# Mutations in a minibinder designed against a Leptospira MarR regulator

The binder covered a mostly helical surface of a MarR-family transcriptional regulator from Leptospira, where nonpolar patches lay among charged side chains. No binding was measured: all structures and outcomes described here were computed.

Target sequence: MSPRMVIYLISRIRDEFHKHLNQELKEKNLSPLTTSHADILFALVKKNKAQMQDIAKMINRDKSTLTALVDKLEVLGLVARTKDSEDQRIIHLELTPKADSVRPVLLGISRSLLGNLYRGFTENEKKELVRLLMKLYQNQNPESVTVDLLQ

Starting binder, 74 residues: QPNLNGFYLFLLFPDMTIEEMEKLVAAAEERLAAAEEEAEEDDDDDDDDEAERLYLRMIIRAGRQYLRFLNSDQ

The predicted pose of the binder on its target:
Amino acid sequence: MSPRMVIYLISRIRDEFHKHLNQELKEKNLSPLTTSHADILFALVKKNKAQMQDIAKMINRDKSTLTALVDKLEVLGLVARTKDSEDQRIIHLELTPKADSVRPVLLGISRSLLGNLYRGFTENEKKELVRLLMKLYQNQNPESVTVDLLQ
Amino acid sequence: QPNLNGFYLFLLFPDMTIEEMEKLVAAAEERLAAAEEEAEEDDDDDDDDEAERLYLRMIIRAGRQYLRFLNSDQ
Repeated sequence: MSPRMVIYLISRIRDEFHKHLNQELKEKNLSPLTTSHADILFALVKKNKAQMQDIAKMINRDKSTLTALVDKLEVLGLVARTKDSEDQRIIHLELTPKADSVRPVLLGISRSLLGNLYRGFTENEKKELVRLLMKLYQNQNPESVTVDLLQ
Repeated sequence: QPNLNGFYLFLLFPDMTIEEMEKLVAAAEERLAAAEEEAEEDDDDDDDDEAERLYLRMIIRAGRQYLRFLNSDQ
């Protein structure tokens, strides 16, 4: 096996992983949602309510793109927008009770994707893979890039 | 393909509470500080030791980013 394959393989693995996420959304009857909509739901799984601006920052999306995604989630009854009680310019996004039934589905999808990714791996192979990937990443001098790219 | 930053951060800390995540990040910070001190005192530092410190910094940064979001408005 040629070491020249490494970047091609990384690219293909990432693309297939995202394809599997989309397939799981379809199979679990979440098909109106894209992976971008699911990303918002994953952000809210541990925190039921958040300001729209904090969500935008966390998922690295501009306000207009987030608003369009939220519009569809609201039509589907999965989220609700509310104005802040002290500053009506602040909009909160909250998971609805309908989304409570979606939460365990999203958790199950994440477990299935990771389980499939590592199928046939020993624990030592998983640790070694991450160690070797860290060496490749270190060779790219990632710490010379500004902290803002990581935020 | 789109940015899936919320999904990736969730995958790093699945099934963890905020408190569990805070403990994990604090432990990583303590381990990193010790590893950086050892590197100053030890001429045997190698690429694997540097890669471990980078790994710890990545986990701390991702965990702090996620915790900042989870603790917002609190």

Each mutant was compared with the parent sequence, meaning the best design up to that point. Mutations were always in the binder, and their effects were not tested singly.

## Asp15 to Glu, Asp47 to Glu, Glu50 to Arg

Loop residue Asp15 formed a salt bridge with target Arg111. In the third helix, Asp47 had no steady contact and Glu50 grazed target Gln138. Predicted affinity after these mutations was higher, and the mutant became the parent sequence. Glu15 kept the bridge, Glu47 just reached target Lys135, and Arg50 packed against Gln138. Longer side chains may have spanned these gaps more easily.

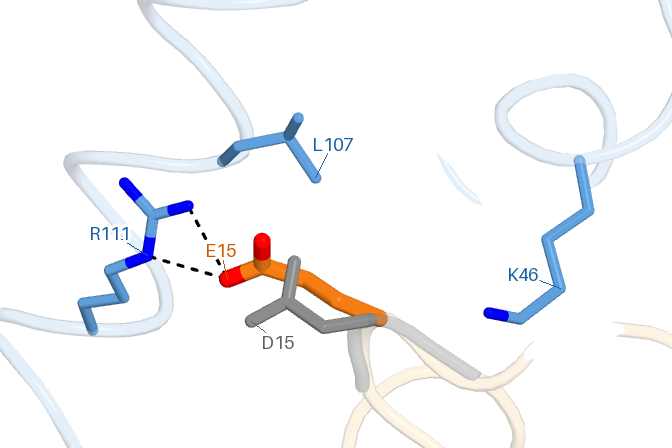
Asp15 to Glu near target Lys46, Leu107 and Arg111, with the old side chain gray, the new one orange and target residues blue. Throughout, dashed lines are the polar contacts of just the one model drawn; the text counts only contacts that most of the models share.

## Phe7 to Ile, Leu9 to Pro, Leu11 to Glu, Leu70 to Lys

In the first helix, Phe7 lay against target Phe17, Leu21, Phe42 and Leu113, Leu9 against target Met58, and Leu11 against target Phe17, Ser110 and Leu114. Leu70, in the third helix, touched target Lys46 and Lys47. Relative to the parent sequence, predicted binding was far weaker. No reliable pose emerged. Proline could have disrupted the helix, glutamate placed charge in a nonpolar patch, and lysine faced like charges.

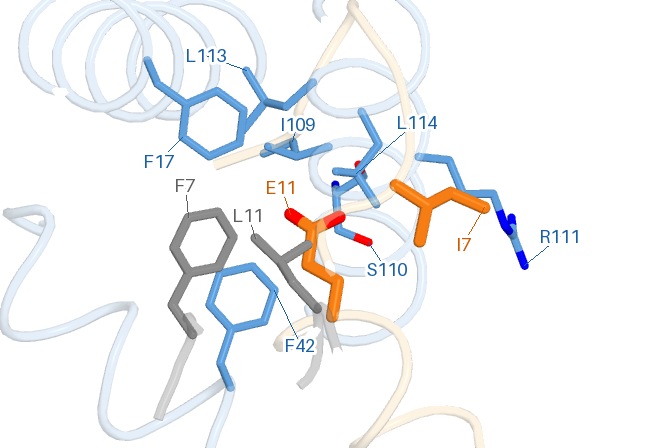
Phe7 to Ile and Leu11 to Glu, overlaid on the parent pose near target Phe17, Phe42 and Leu114.

## Glu47 to Lys, Leu54 to Phe, Phe69 to Tyr, Leu70 to Ile

Along the third helix, Glu47 grazed target Lys135, Leu54 packed around target Met134 and Tyr137, Phe69 sat among target Lys47, Ala50, Asp54, Ile55 and Met58, and Leu70 touched target Lys46. Here the mutations sharply lowered predicted binding. The complex could not be modelled with confidence; crowding at binder positions 54 and 69 was one possible cause.

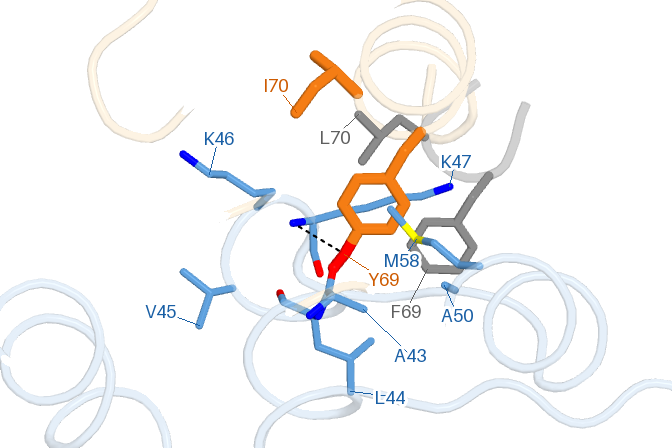
Phe69 to Tyr and Leu70 to Ile near target Ala43, Lys46, Lys47 and Met58.

## Leu4 to Asn, Lys23 to Glu, Ala51 to Ile

Loop residue Leu4 rested on target His18, Thr35 and Asp39, and Ala51, in the third helix, on target Met134 and Lys135. Lys23 had no steady partner. With these mutations, recognition of the target was predicted to continue essentially unaltered, and the parent was kept. Asn4 retained only His18, Ile51 kept alanine's partners, and Glu23 remained unengaged. A new salt bridge from binder Glu47 to Lys135 may have offset the losses.

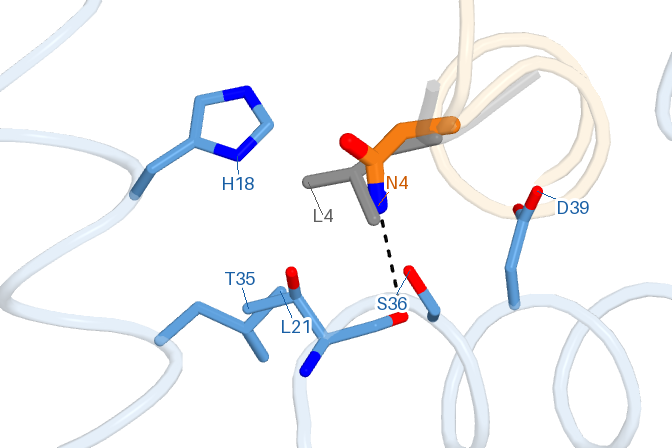
Leu4 to Asn near target His18, Thr35 and Asp39.

## Asn5 to Arg, Ala51 to Glu, Arg61 to Leu

Asn5, in the first helix, hydrogen-bonded to target Asp39 and the backbone of target Met58. Ala51 touched target Met134 and Lys135, and binder Arg61 paired with target Glu143. Computed affinity turned out much lower. Arg5 lost the Asp39 bond and Leu61 the salt bridge. Glu51 paired with target Arg131, while binder Asp48 lost its bridges to Arg131 and Lys135, suggesting that the added acid merely displaced a neighbor.

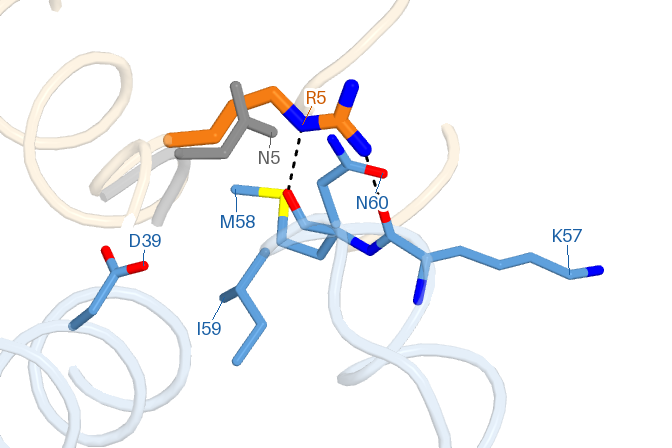
Asn5 to Arg near target Asp39, Met58 and Ile59.

## Pro14 to Gln, Tyr66 to Leu, Phe69 to His

Loop residue Pro14 brushed target Lys46, Tyr66 in the third helix covered target Lys46 and Met58, and Phe69 filled the site around target Ala50 and Ile55. Against the parent sequence, modelled binding was much weaker. Gln14 gained a backbone hydrogen bond to Lys46, but Leu66 lost that residue and His69 left Ala50 and Ile55. The smaller, more polar ring probably suited this site poorly.

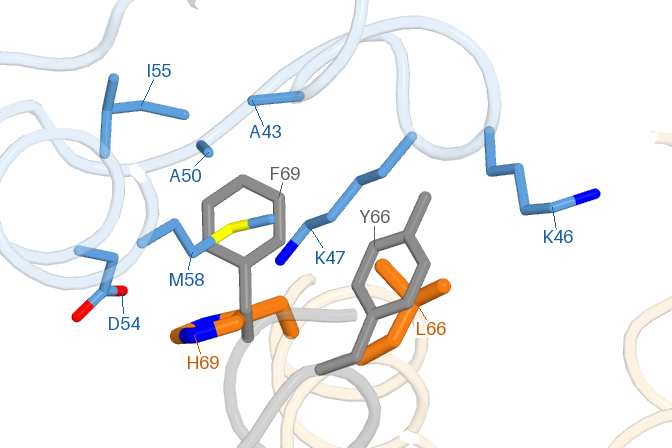
Phe69 to His and Tyr66 to Leu near target Lys46, Ala50, Ile55 and Met58.

## Phe7 to Leu, Ala51 to Ile, Arg57 to Phe, Asn71 to His

Phe7 contacted target Phe17, Leu21, Phe42 and Leu113. In the third helix, Ala51 touched target Met134 and Lys135, Arg57 paired with target Glu143, and Asn71 grazed target Lys47. These mutations raised predicted binding, and the mutant became the parent sequence. Phe57 traded the salt bridge for packing on target Val145, Asp148 and Leu149, plausibly burying more nonpolar surface. Leu7 kept Phe42 and Leu113, while Ile51 and His71 found no new partners. The binder's first two residues also gained backbone hydrogen bonds to target Arg14, so no single mutation could be credited.

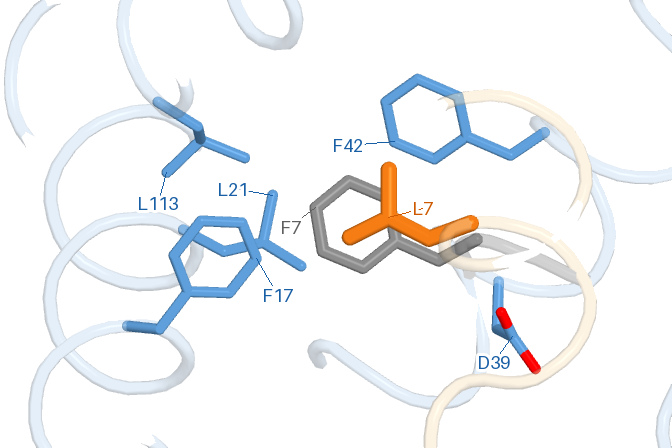
Phe7 to Leu near target Phe17, Leu21, Phe42 and Leu113.

## Leu7 to Met, Phe10 to Ala, Arg50 to Tyr

Leu7 packed on target Phe42 and Leu113, and Phe10, a turn further along, on target Phe42, Val45, Lys46, Leu107 and Ser110. Arg50 now only skimmed target Gln138. Recognition was predicted to deteriorate severely. Met7 lost Leu113 and Ala10 hardly reached Phe42. Removing the ring probably left a cavity, which Tyr50's new hydrogen bond to target Thr146 did not offset.

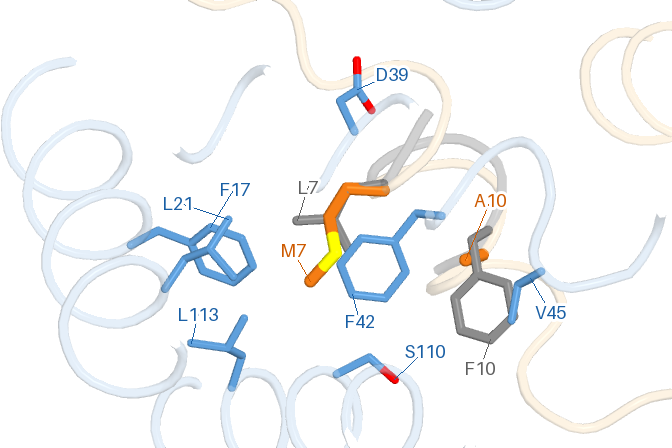
Leu7 to Met and Phe10 to Ala near target Phe42, Val45, Ser110 and Leu113.

## Asn3 to Gly, Gly6 to Ala, Met58 to Leu

Loop residue Asn3 hydrogen-bonded to target Arg14, and the Gly6 backbone in the first helix to target Asp39. Binder Met58, in the third helix, lay on target Met134 and Tyr137. Predicted affinity was about unchanged, and the parent stayed. Gly3 lost its bond, Ala6 added packing on target Asp39, Phe42, Ala43 and Met58, and Leu58 kept methionine's partners. Gains and losses may have cancelled.

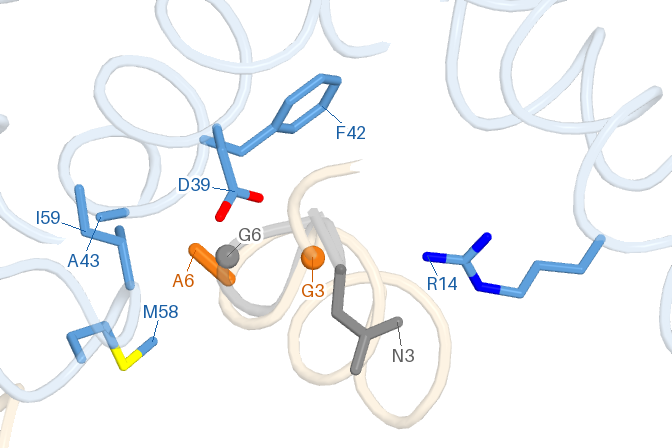
Gly6 to Ala and Asn3 to Gly near target Arg14, Asp39, Phe42 and Ala43.

## Leu9 to Ala, Glu15 to Tyr, Glu36 to Asp, Leu54 to Tyr

Leu9 touched target Met58, Glu15 paired with target Arg111, and Glu36 in the second helix brushed target Leu149. Leu54 nestled among target Met134, Tyr137, Gln138, Pro142 and Val145. Compared with the parent sequence, expected binding was far weaker. No dependable pose was found, as with the earlier aromatic at position 54. That site may have been too tight for a ring, although Glu15's charge was also removed.

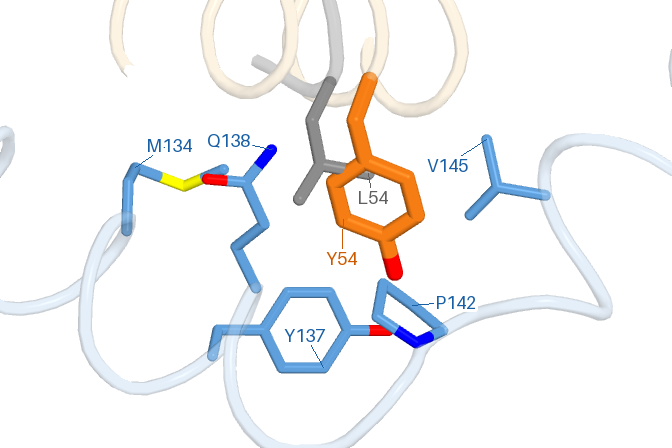
Leu54 to Tyr, overlaid on the parent pose near target Met134, Tyr137, Pro142 and Val145.

## Gly6 to Ala, Asp42 to Ser, Ser72 to Ala, Asp73 to Gly

Gly6 bonded to target Asp39, and loop residue Asp42 had no steady contact. In the tail, Ser72 hydrogen-bonded to target Lys47 and Asp54, and Asp73 grazed target Gln51 and His92. Here the mutations held predicted binding roughly steady and were not retained. Ala6 again added packing, Ala72 kept only its backbone bond to Lys47, and Ser42 and Gly73 offered little contact. The serine hydroxyl appeared dispensable, at least alongside Ala6.

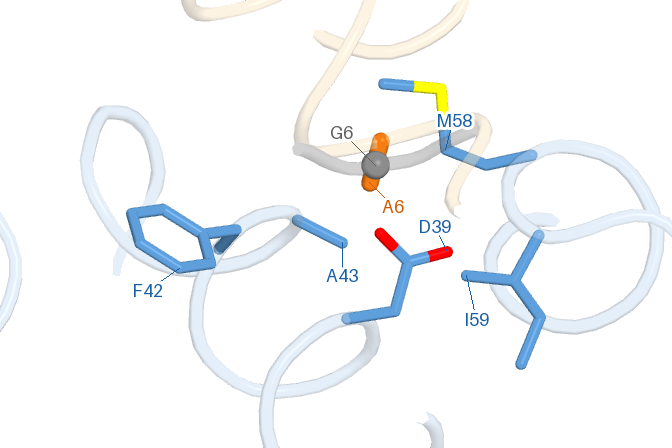
Gly6 to Ala near target Asp39, Phe42, Ala43 and Met58.

## Pro2 to His, Leu7 to Ile, Glu36 to Gly, Tyr66 to Gln

Pro2 touched target Arg14 and Arg61, Leu7 target Phe42 and Leu113, and Tyr66 target Lys46 and Met58; Glu36 skimmed target Leu149. Recognition of the target was predicted to deteriorate. His2 added a hydrogen bond to Arg61, but Ile7 shifted from Leu113 toward target Leu21, Gln66 scarcely reached tyrosine's partners, and Gly36 lost contact. Poorer packing, or glycine loosening the second helix, could have been responsible.

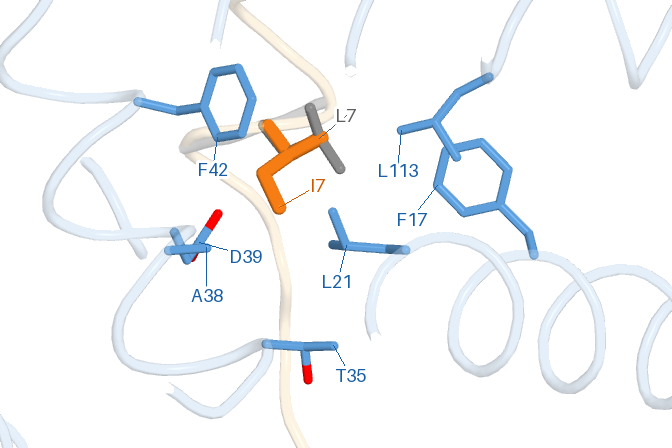
Leu7 to Ile near target Leu21, Asp39, Phe42 and Leu113.

## Asn3 to Gly, Pro14 to Gly, Gln65 to Lys

Asn3 bonded to target Arg14, while Pro14 and third-helix Gln65 lightly touched target Lys46 and Met58, respectively. Computed affinity came out about the same, leaving the parent in place. Gly3 lost the bond, Lys65 packed on Met58, and Gly14 made a backbone bond to Lys46 as binder Phe13 lost its own. These exchanges appeared to balance.

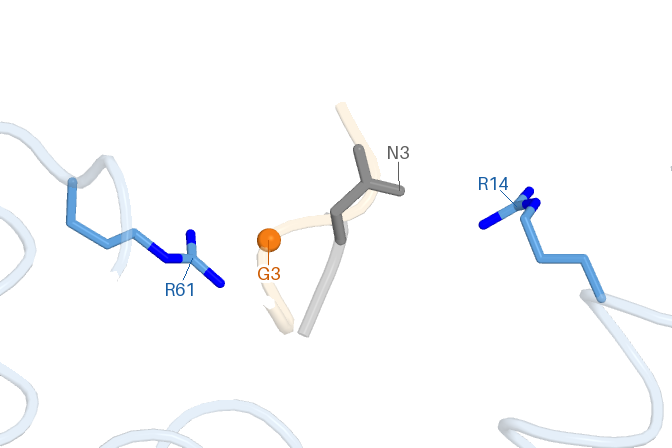
Asn3 to Gly near target Arg14 and Arg61.

## Leu4 to Met, Glu15 to Leu, Met16 to Trp, Glu47 to Trp

Leu4 lay on target His18, Thr35 and Asp39, and the backbone of loop residue Met16 bonded to target Lys46. Glu15 and Glu47 formed salt bridges with target Arg111 and Lys135, respectively. Relative to the parent sequence, predicted binding was much weaker. Met4 and Trp16 preserved the old contacts, and Trp47 packed on Lys135 and target Gln138. Both bridges disappeared, however, probably leaving those positive charges poorly compensated.

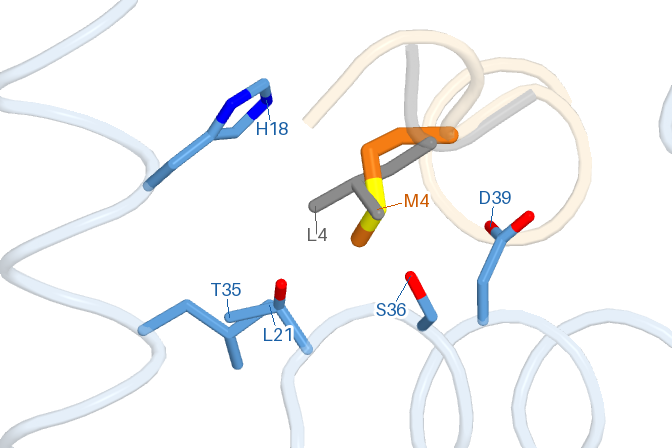
Leu4 to Met near target His18, Thr35 and Asp39.

## Leu4 to Asn, Gly6 to Ala, Met58 to Leu

Leu4 packed on target His18, Thr35 and Asp39, Gly6 bonded to Asp39, and binder Met58 touched target Met134 and Tyr137. These mutations kept modelled binding about level and were not adopted. Asn4 hydrogen-bonded to the Thr35 backbone, while Ala6 and Leu58 behaved as before. The partly polar surroundings of position 4 seemed to accept either side chain.

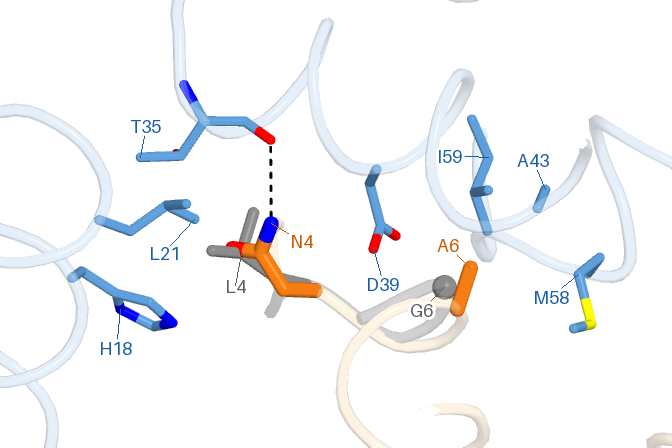
Gly6 to Ala and Leu4 to Asn near target His18, Thr35, Asp39 and Ala43.

## Asp48 to Tyr, Arg50 to Leu, Ile51 to Tyr, Phe57 to Ile

On the third helix, Asp48 paired with target Arg131, Arg50 brushed target Gln138, Ile51 touched target Met134 and Lys135, and Phe57 covered target Val145, Asp148 and Leu149. Recognition was expected to worsen. Both tyrosines packed on Arg131 without replacing the salt bridge, Leu50 lost contact, and Ile57 retained only Val145. Binder Leu54 also lost target Tyr137 and Pro142, suggesting a less snug helix.

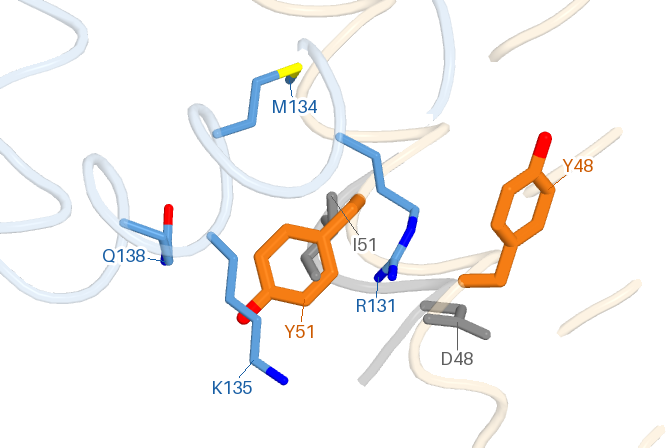
Ile51 to Tyr and Asp48 to Tyr near target Arg131, Met134 and Lys135.

## Tyr8 to Phe, Glu15 to Asp, Phe69 to Tyr, Asp73 to Asn

Tyr8, in the first helix, hydrogen-bonded to target His18, and Glu15 paired with target Arg111. Phe69 packed around target Ala50 and Ile55, and Asp73 grazed target Gln51. Predicted affinity was far lower. As with the previous Tyr69 mutant, no convincing pose resulted. The added hydroxyl may not have fitted, although removal of the Tyr8 hydroxyl could also have mattered.

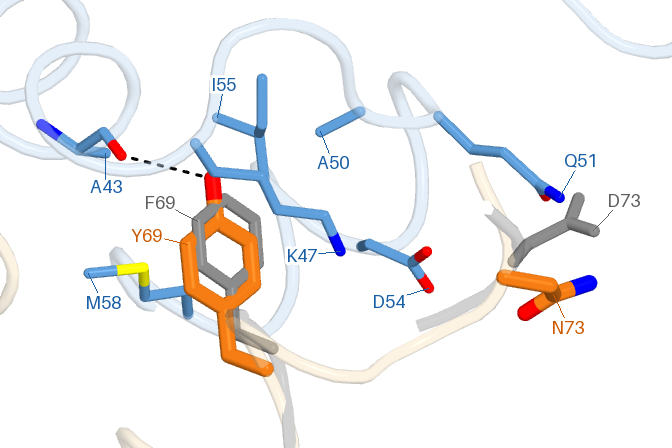
Phe69 to Tyr and Asp73 to Asn near target Ala50, Gln51, Asp54 and Ile55.

## Gln1 to Pro, Glu15 to Asp, Phe57 to Trp, Phe69 to Leu

Gln1 hydrogen-bonded to target Arg14 and His18, and Glu15 paired with target Arg111. Phe57 covered target Val145, Asp148 and Leu149, and Phe69 the site beside target Lys47. Against the parent sequence, computed binding was weaker. Asp15 kept its bridge, but Pro1 lost the His18 bond, Trp57 lost phenylalanine's packing, and Leu69 lost Lys47 while keeping the nonpolar partners. Both phenylalanines probably matched their sites better in shape.

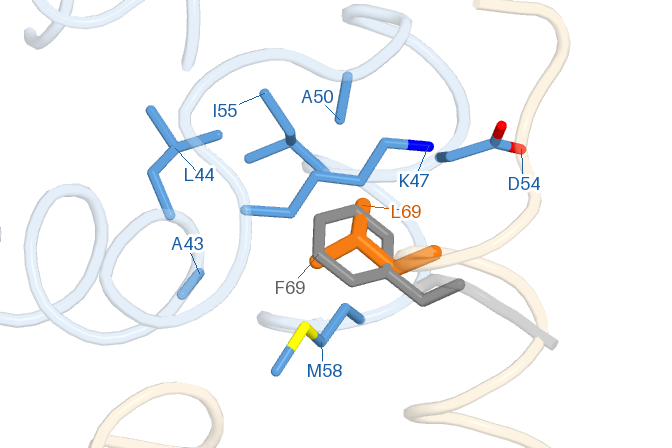
Phe69 to Leu near target Ala43, Lys47, Ala50 and Ile55.

## The final design and the target's preferences

The best design combined Phe7 to Leu, Asp15 to Glu, Asp47 to Glu, Glu50 to Arg, Ala51 to Ile, Arg57 to Phe and Asn71 to His. It was predicted to bind better than the starting binder, with a confidently modelled interface.

Final sequence: QPNLNGLYLFLLFPEMTIEEMEKLVAAAEERLAAAEEEAEEDDDDDEDDRIERLYLFMIIRAGRQYLRFLHSDQ

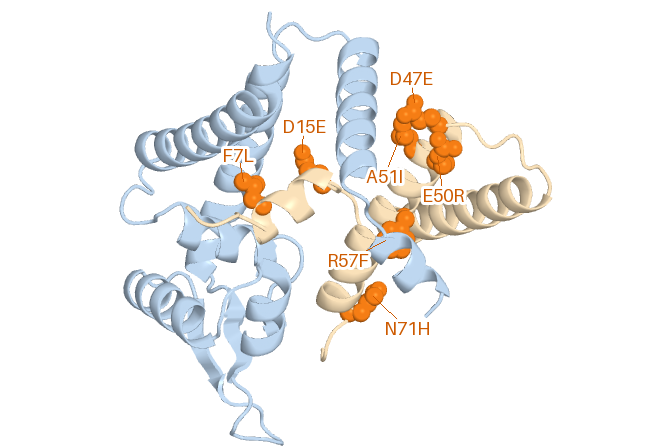
The final complex, with the target pale blue, the binder pale orange and side chains differing from the start shown as orange spheres.

With the caution that mutations came in groups, the predictions favored nonpolar side chains of matched size. In the binder's first helix, these were Leu7, Phe10 and Leu11, against target Phe17, Phe42 and Leu113 and their neighbors. In the third, they were Leu54 and methionine or leucine at 58 near target Met134 and Tyr137, Phe57 on target Val145 and Leu149, and Tyr66 and Phe69 around target Met58. They also favored acids at binder positions 15, 47 and 48, facing target Arg111, Lys135 and Arg131, and preserving the early binder residues' hydrogen bonds to target Asp39.

Binder positions 3, 4, 6 and 72 tolerated the small or polar replacements tried. The predictions argued against rings at position 54, replacing Phe69 or Phe57, shrinking Phe10 or Tyr66, putting proline or charge in the first helix's nonpolar face, and exchanging the salt-bridging acids for bulky uncharged residues.